Student: The target is geranylgeranyl transferase type II subunit alpha from Rhodosorus marinus.

Target sequence: MAKSALEELRLMRRKHPNIDEVGLVHLPGEQYFLLEDEKLGIGVHIVKTIFLEARALLKKSTNEDEAENASFAAVLLNPDYSPAWTIRKDLVRNGFISESRELFVNAVVLCRSSKEFEPWAHRRFLLNRIEWTTKTREVEVGLCSKAAAAKGCNYYAWTHRIIVANSMSTDELLSENETVLQFLTLHVKDCSAWHYRRYLLQRLGRLNEDRFAEDVAKRYGESQSTKAHLKAIAQYQALMRTD

Starting minibinder: SRSRSRRILRKILRKLARLGFKNSPLFRFLFSQIFDFLESNDDDDDVEEFVVYVERMIDELLEMAQ

This is the structural model for those sequences.
Amino acid sequence: MAKSALEELRLMRRKHPNIDEVGLVHLPGEQYFLLEDEKLGIGVHIVKTIFLEARALLKKSTNEDEAENASFAAVLLNPDYSPAWTIRKDLVRNGFISESRELFVNAVVLCRSSKEFEPWAHRRFLLNRIEWTTKTREVEVGLCSKAAAAKGCNYYAWTHRIIVANSMSTDELLSENETVLQFLTLHVKDCSAWHYRRYLLQRLGRLNEDRFAEDVAKRYGESQSTKAHLKAIAQYQALMRTD
Amino acid sequence: SRSRSRRILRKILRKLARLGFKNSPLFRFLFSQIFDFLESNDDDDDVEEFVVYVERMIDELLEMAQ
């Protein structure tokens, strides 16, 4: 007898706990999934069935292992489905899922759906439950860079990044400034990235030293983002001259 | 509507000007995001979604300050 698509997903994830990316693919009707190098493809034709099965399972009493898998499928396919995020928070609070494991799973959801509020808010719930190190902040800003590069003008990712940067030391901010400069050379129209650069320059006391933005405007043409950035810098410089 | 949502954003912006400039880089960053959104005049932007985002971020930032 054919097992449900949701149950097949559960078994797949148990066998391959390190799946780090999930996407939708066209597959023959008998095939629900394709797994290649820790990348999971879900057949487009089964997506609705999986979501409906997951939602139905979450509404009735289930064991924690079934609830983990069903809530994962639900938030992966509909990232704003709040009841599933609530269940995942409960699984973390009761110790069924470690914070470290849930950060990994949350990153898989974000890889697919980074322009949604709920996945980022869930990540901050997890981060508030752990002690932060320099490595923690490095992982988070790397995730933000990846999300911002994949989908332009991602204010969800840049807001998360600034929350992380709020606790950075001067040395971490200097390193971050270099990373964001490299990002901007490839993404000159990303208005949120230019806002973040102004934040970093203010934290470092370097707001009046931004020849980079002038070079970008000169080389690639002025954009709304670079124009707004240079205007904000000029207004700050004018205020400093009247002190 | 788009017009009503933009009025809501301007109201929030004025409130943040009093709060965000004093003590919080996070509120100043949110202020800058709202300001640039209002100046963009891009008709393709989802103003209603952005209002919801802003309101939820304010709530989150206030809870963090406790």

Tutor: Every structure and every effect on binding here is computed rather than measured.

Student: The binder's Pro25 rests on target Tyr199, while its Arg56 touches Phe117 and forms a salt bridge with Glu118. Does P25K+R56L leave binding intact?

Tutor: No, predicted binding is severely impaired, so the start remains the working design. The variant has no reliable placement. Losing the salt bridge or the loop's rigid proline could be responsible.

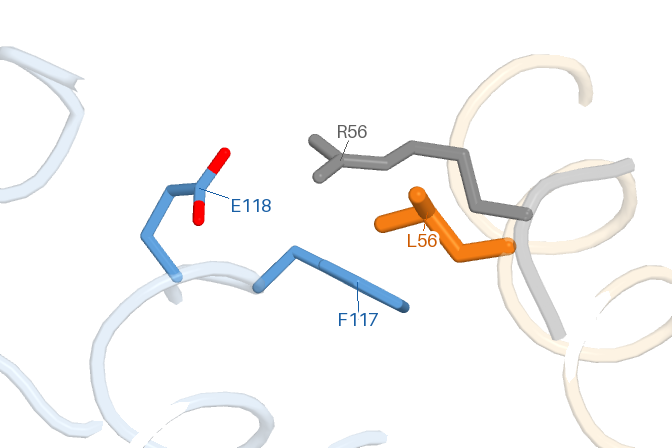
R56L near target Phe117 and Glu118, overlaid on the earlier pose, with the old side chain gray, the new orange and target residues blue. Only one of the repeated predictions is pictured each time, with dashes for its possible hydrogen bonds; the discussion ignores those that don't recur across predictions.

Student: In binder helix 2, Ser32 touches target His195 and Gln33 hydrogen-bonds to target Thr159. What should S32D+Q33L do to engagement?

Tutor: Engagement is predicted to strengthen, and this becomes the working design. Asp32 keeps the His195 contact and adds a salt bridge to target Arg198, while Leu33 lies against target Tyr155. Charge pairing and hydrophobic packing may both help.

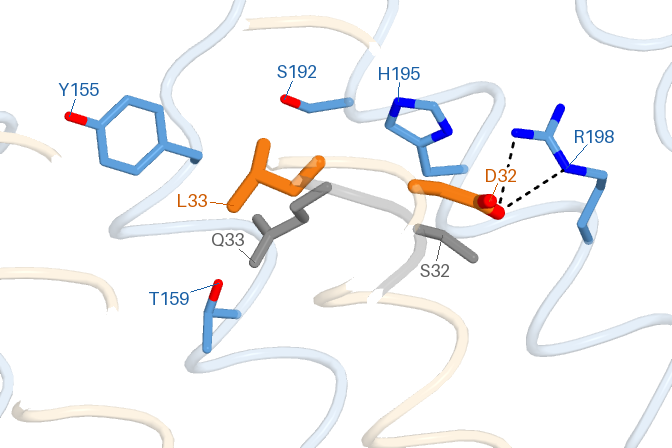
S32D+Q33L with target Tyr155, Thr159, His195 and Arg198.

Student: Is D32I+L33F, replacing that Arg198 partner and that Tyr155 contact, tolerated without loss of affinity?

Tutor: No, predicted affinity falls. Ile32 meets target Tyr236, and Phe33 meets target Tyr155 and His195. The new packing probably fails to repay the lost salt bridge, though neither swap is tested alone.

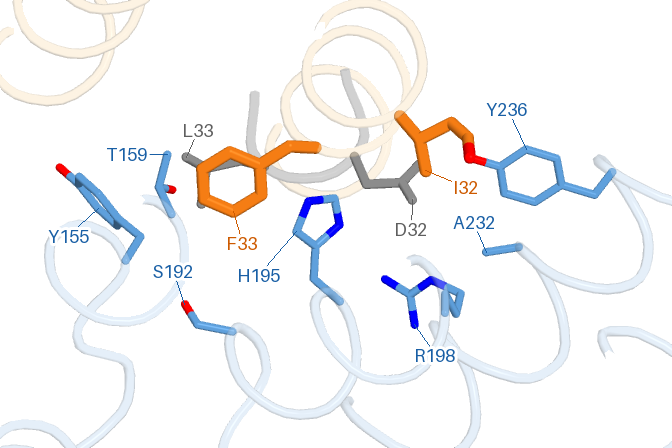
D32I+L33F with target Tyr155, His195, Arg198 and Tyr236.

Student: Binder Arg28 contacts target Gln202 and Tyr236. Its Phe29 nestles among Trp158, Thr159, Ile162, His195 and Tyr196, and its Tyr53 touches Phe117, Tyr155 and Tyr156 and hydrogen-bonds to Thr159. Does R28K+F29R+Y53L impair binding?

Tutor: Yes, modelled binding drops sharply, and no dependable pose emerges. Removing two aromatic rings and putting a charge into a largely hydrophobic site is a plausible cause.

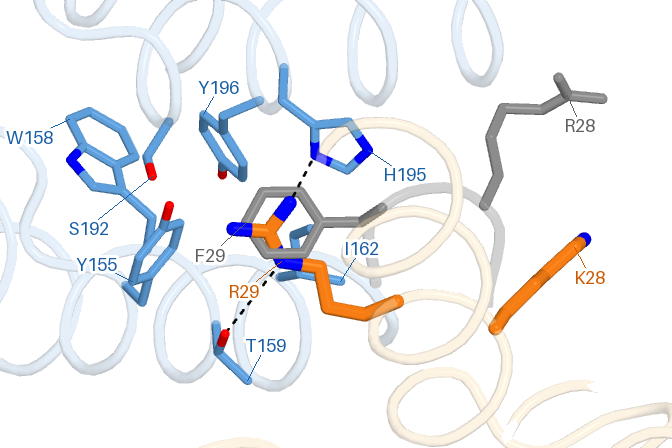
R28K+F29R with target Trp158, Thr159, Ile162 and His195.

Student: Phe50, in binder helix 3, leans on target Tyr155. Does F50W leave binding intact?

Tutor: No, it is predicted to weaken binding. Trp50 still reaches Tyr155, but binder Leu33 loses that contact and binder Asp32 leaves target His195. The larger ring may crowd its neighbors.

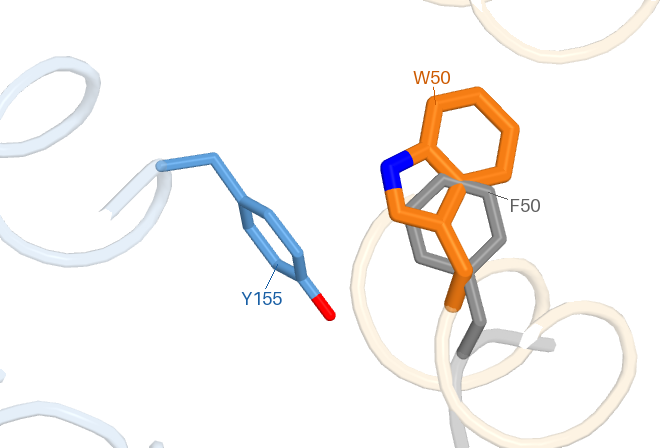
F50W beside target Tyr155.

Student: Asp36, in binder helix 2, touches and hydrogen-bonds to target His195. What is the consequence of D36T?

Tutor: Much stronger predicted engagement, making this the working design. Thr36 sits against target Cys191 and His195 and hydrogen-bonds to Arg198. Binder Ala17, Phe21 and Lys22 gain contacts with target Leu239, Tyr236 and Met240 respectively, while some packing by binder Pro25, Leu26 and Phe29 disappears. Threonine's methyl and hydroxyl groups may suit this partly polar site and let the binder settle differently.

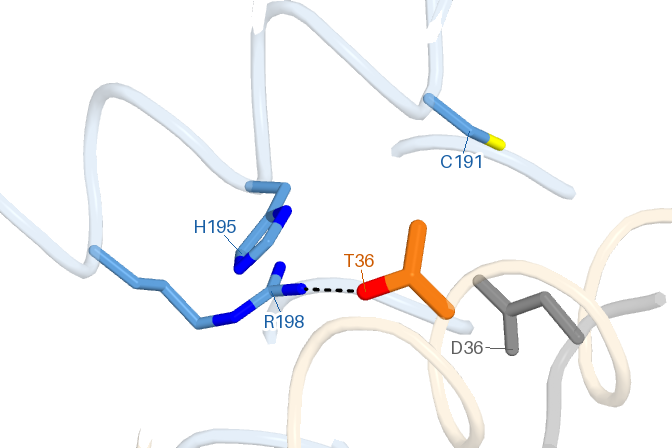
D36T with target Cys191, His195 and Arg198.

Student: The binder's loop residue Asn41 has no lasting target contact. Is N41F tolerated?

Tutor: No, computed affinity falls steeply. Phe41 only grazes target Tyr155 and Gln224. Despite some gains elsewhere, binder Ala17 and Phe21 lose their hold around target Leu239, so the loop swap may disturb distant packing.

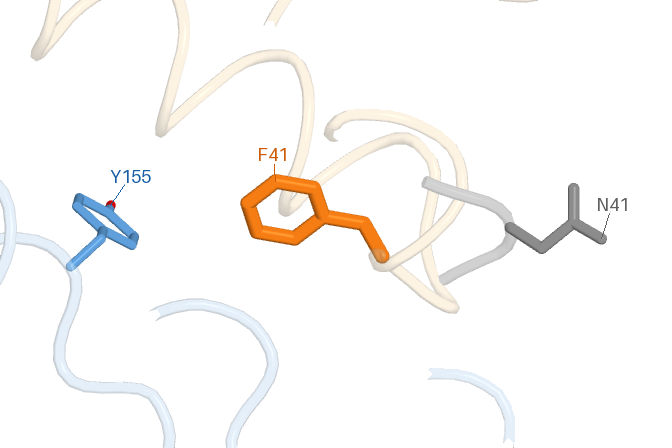
N41F near target Tyr155, with the old binder overlaid on the new pose.

Student: Binder Phe31 covers target Gln235 and Leu239, and binder Phe35 covers Lys231, Ala232 and Gln235. Tyr53 still hydrogen-bonds to target Thr159. Does F31W+F35Q+Y53F impair binding?

Tutor: Yes, predicted binding is weaker. Phe53 keeps its packing without the hydrogen bond, neither Trp31 nor Gln35 holds a steady contact, and the binder shifts. Lost packing around Gln235 may matter, as may the missing hydroxyl.

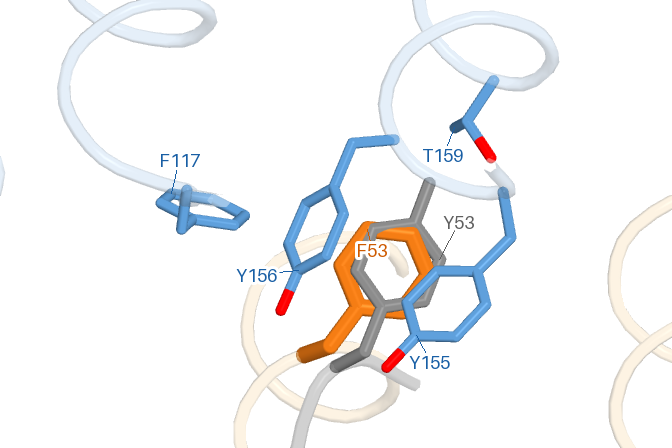
Y53F with target Phe117, Tyr155, Tyr156 and Thr159.

Student: Glu49, in binder helix 3, hydrogen-bonds to target Tyr156. Does E49K leave binding intact?

Tutor: Yes, predicted binding is essentially untouched. Lys49 hydrogen-bonds to the backbone of target Lys115 and pairs with Glu116, apparently an even trade. The working design keeps Glu49.

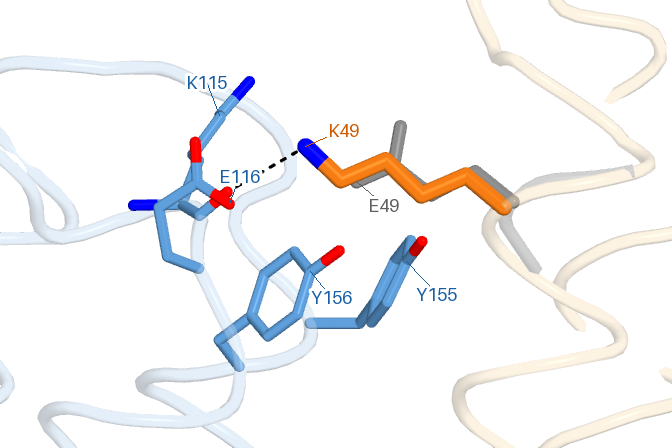
E49K with target Lys115, Glu116 and Tyr156.

Student: With binder Phe35 on the target helix around Ala232 and binder Asn41 still free, what should F35L+N41D do?

Tutor: Expect much weaker engagement. Neither new residue holds the target, the binder shifts, and its Phe21 leaves target Tyr236 and Leu239. Both variants lacking Phe35 move, suggesting that its ring steadies the pose, though both include other swaps.

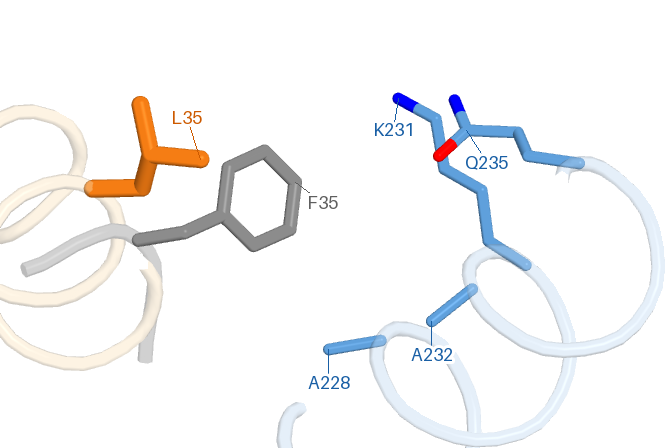
F35L with target Lys231, Ala232 and Gln235.

Student: Binder Phe50 and Met57 touch target Tyr155 and Thr159 respectively. Is F50S+M57S tolerated without loss of affinity?

Tutor: No, the predicted loss is large, and the binder cannot be placed with confidence. Small polar serines probably strip helix 3 of hydrophobic surface needed for docking or folding.

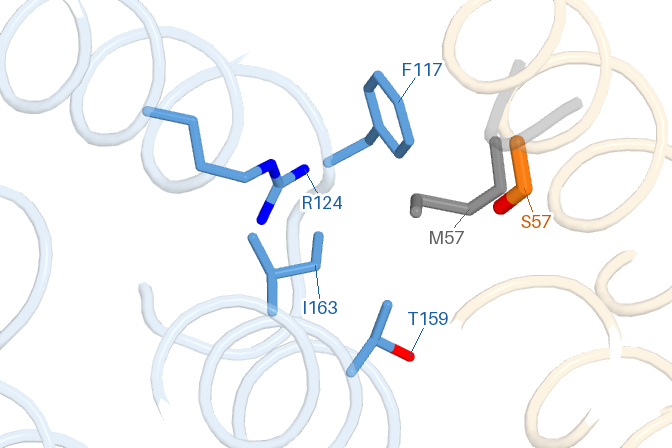
M57S with target Phe117, Thr159 and Ile163.

Student: The binder's loop residue Lys22 touches target Met240 and Thr242, hydrogen-bonds to their backbones and pairs with Asp243. Does K22R impair binding?

Tutor: No, modelled binding stays about level. Arg22 retains only the Met240 packing, so those polar links seem to contribute little. Lys22 stays.

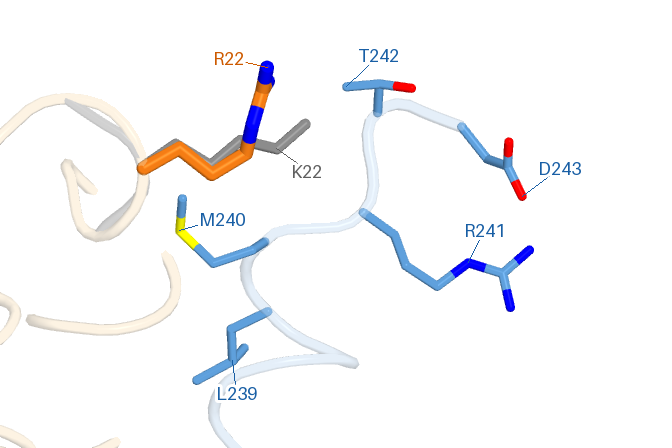
K22R with target Met240, Thr242 and Asp243.

Student: Binder Phe29 now touches target Thr159, Ile162 and His195, its Phe37 touches Tyr155, and its Asn41 remains free. Does F29W+F37I+N41Y leave binding intact?

Tutor: Yes, and predicted binding improves, so all three enter the working design. Trp29 keeps those partners and hydrogen-bonds through its backbone to His195. Ile37 merely brushes target Tyr155 and Cys191, while Tyr41 packs against both and hydrogen-bonds to the backbone of target Cys153. That bond might explain why tyrosine fares differently from phenylalanine here, but so might the accompanying swaps.

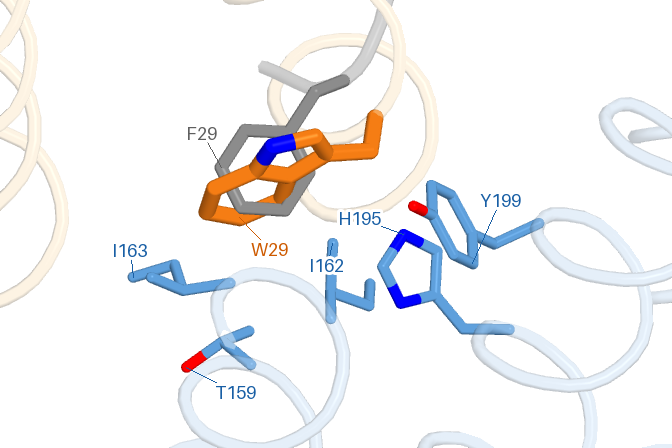
F29W with target Thr159, Ile162 and His195.

Student: Binder Pro25 now lacks a steady partner, its Arg56 touches target Phe117, and its Met57 touches Phe117 and Ile163. What follows from P25Q+R56A+M57Y?

Tutor: Far weaker predicted engagement. Gln25 skims target Arg203, Ala56 keeps Phe117, and Tyr57 lies against target Thr159 and Ile163, hydrogen-bonding to the former's backbone. However, binder Phe21 and Lys22 both lose target Met240. The bulkier tyrosine may tilt the binder, though its effect is not isolated.

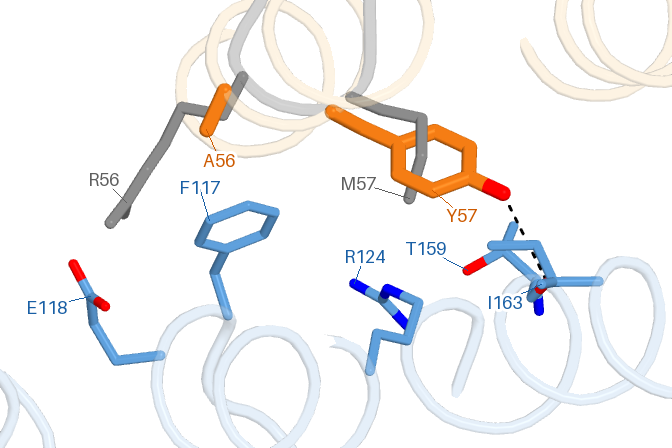
R56A+M57Y with target Phe117, Thr159 and Ile163.

Student: Ala17, in binder helix 1, just reaches target Leu239, and binder Phe50 still rests on Tyr155. Is A17G+F50L tolerated?

Tutor: No, expected affinity drops greatly. Gly17 has no stable contact, Leu50 hardly reaches Tyr155, and binder Phe21 and Phe31 lose packing. Glycine may loosen the helix, and leucine may fill the ring's space poorly.

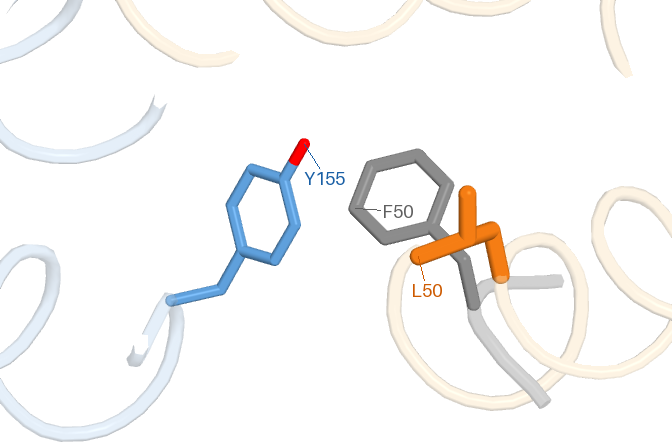
F50L beside target Tyr155.

Student: Which design comes out best overall?

Tutor: The one carrying F29W+S32D+Q33L+D36T+F37I+N41Y. It has a confidently modelled interface and far better predicted binding than the start.

Final sequence: SRSRSRRILRKILRKLARLGFKNSPLFRWLFDLIFTILESYDDDDDVEEFVVYVERMIDELLEMAQ

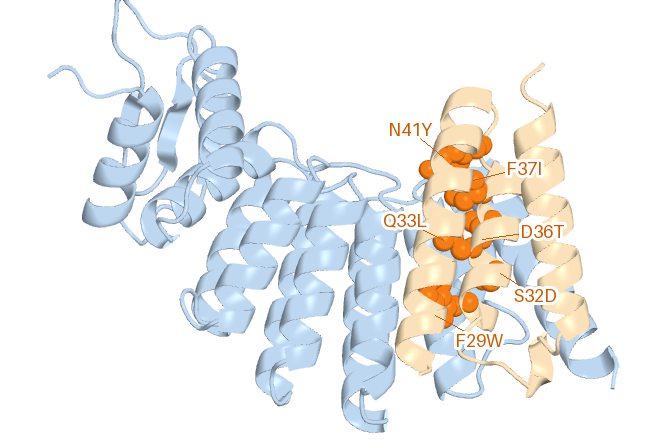
The final complex, with the target pale blue, the binder pale orange and side chains that differ from the start as orange spheres.

Student: What does this target want from a binder?

Tutor: The predictions favor aromatic packing across a broad surface. Binder Phe50 and Tyr53 cover the patch around target Tyr155, and binder Trp29 sits among Thr159, Ile162 and His195. The binder's Phe21, Phe31 and Phe35 line the target helix from Lys231 to Met240.

Near target Arg198, they favor an acidic residue at binder position 32 and threonine at 36, the clearest gain from a single swap. Binder Glu39 and Glu60 pair with target Lys231 and Arg124, though neither is varied. Tyrosine at 41 is favored alongside Trp29 and Ile37, while positions 22 and 49 accept the other charged residues tried.

The predictions disfavor enlarging Phe50, placing phenylalanine alone at 41, and combinations that remove the rings at 29, 35, 50 or 53 or the charge at 32. Several of the poorest variants also detach binder Phe21, so a new local contact looks most useful when that distant packing survives.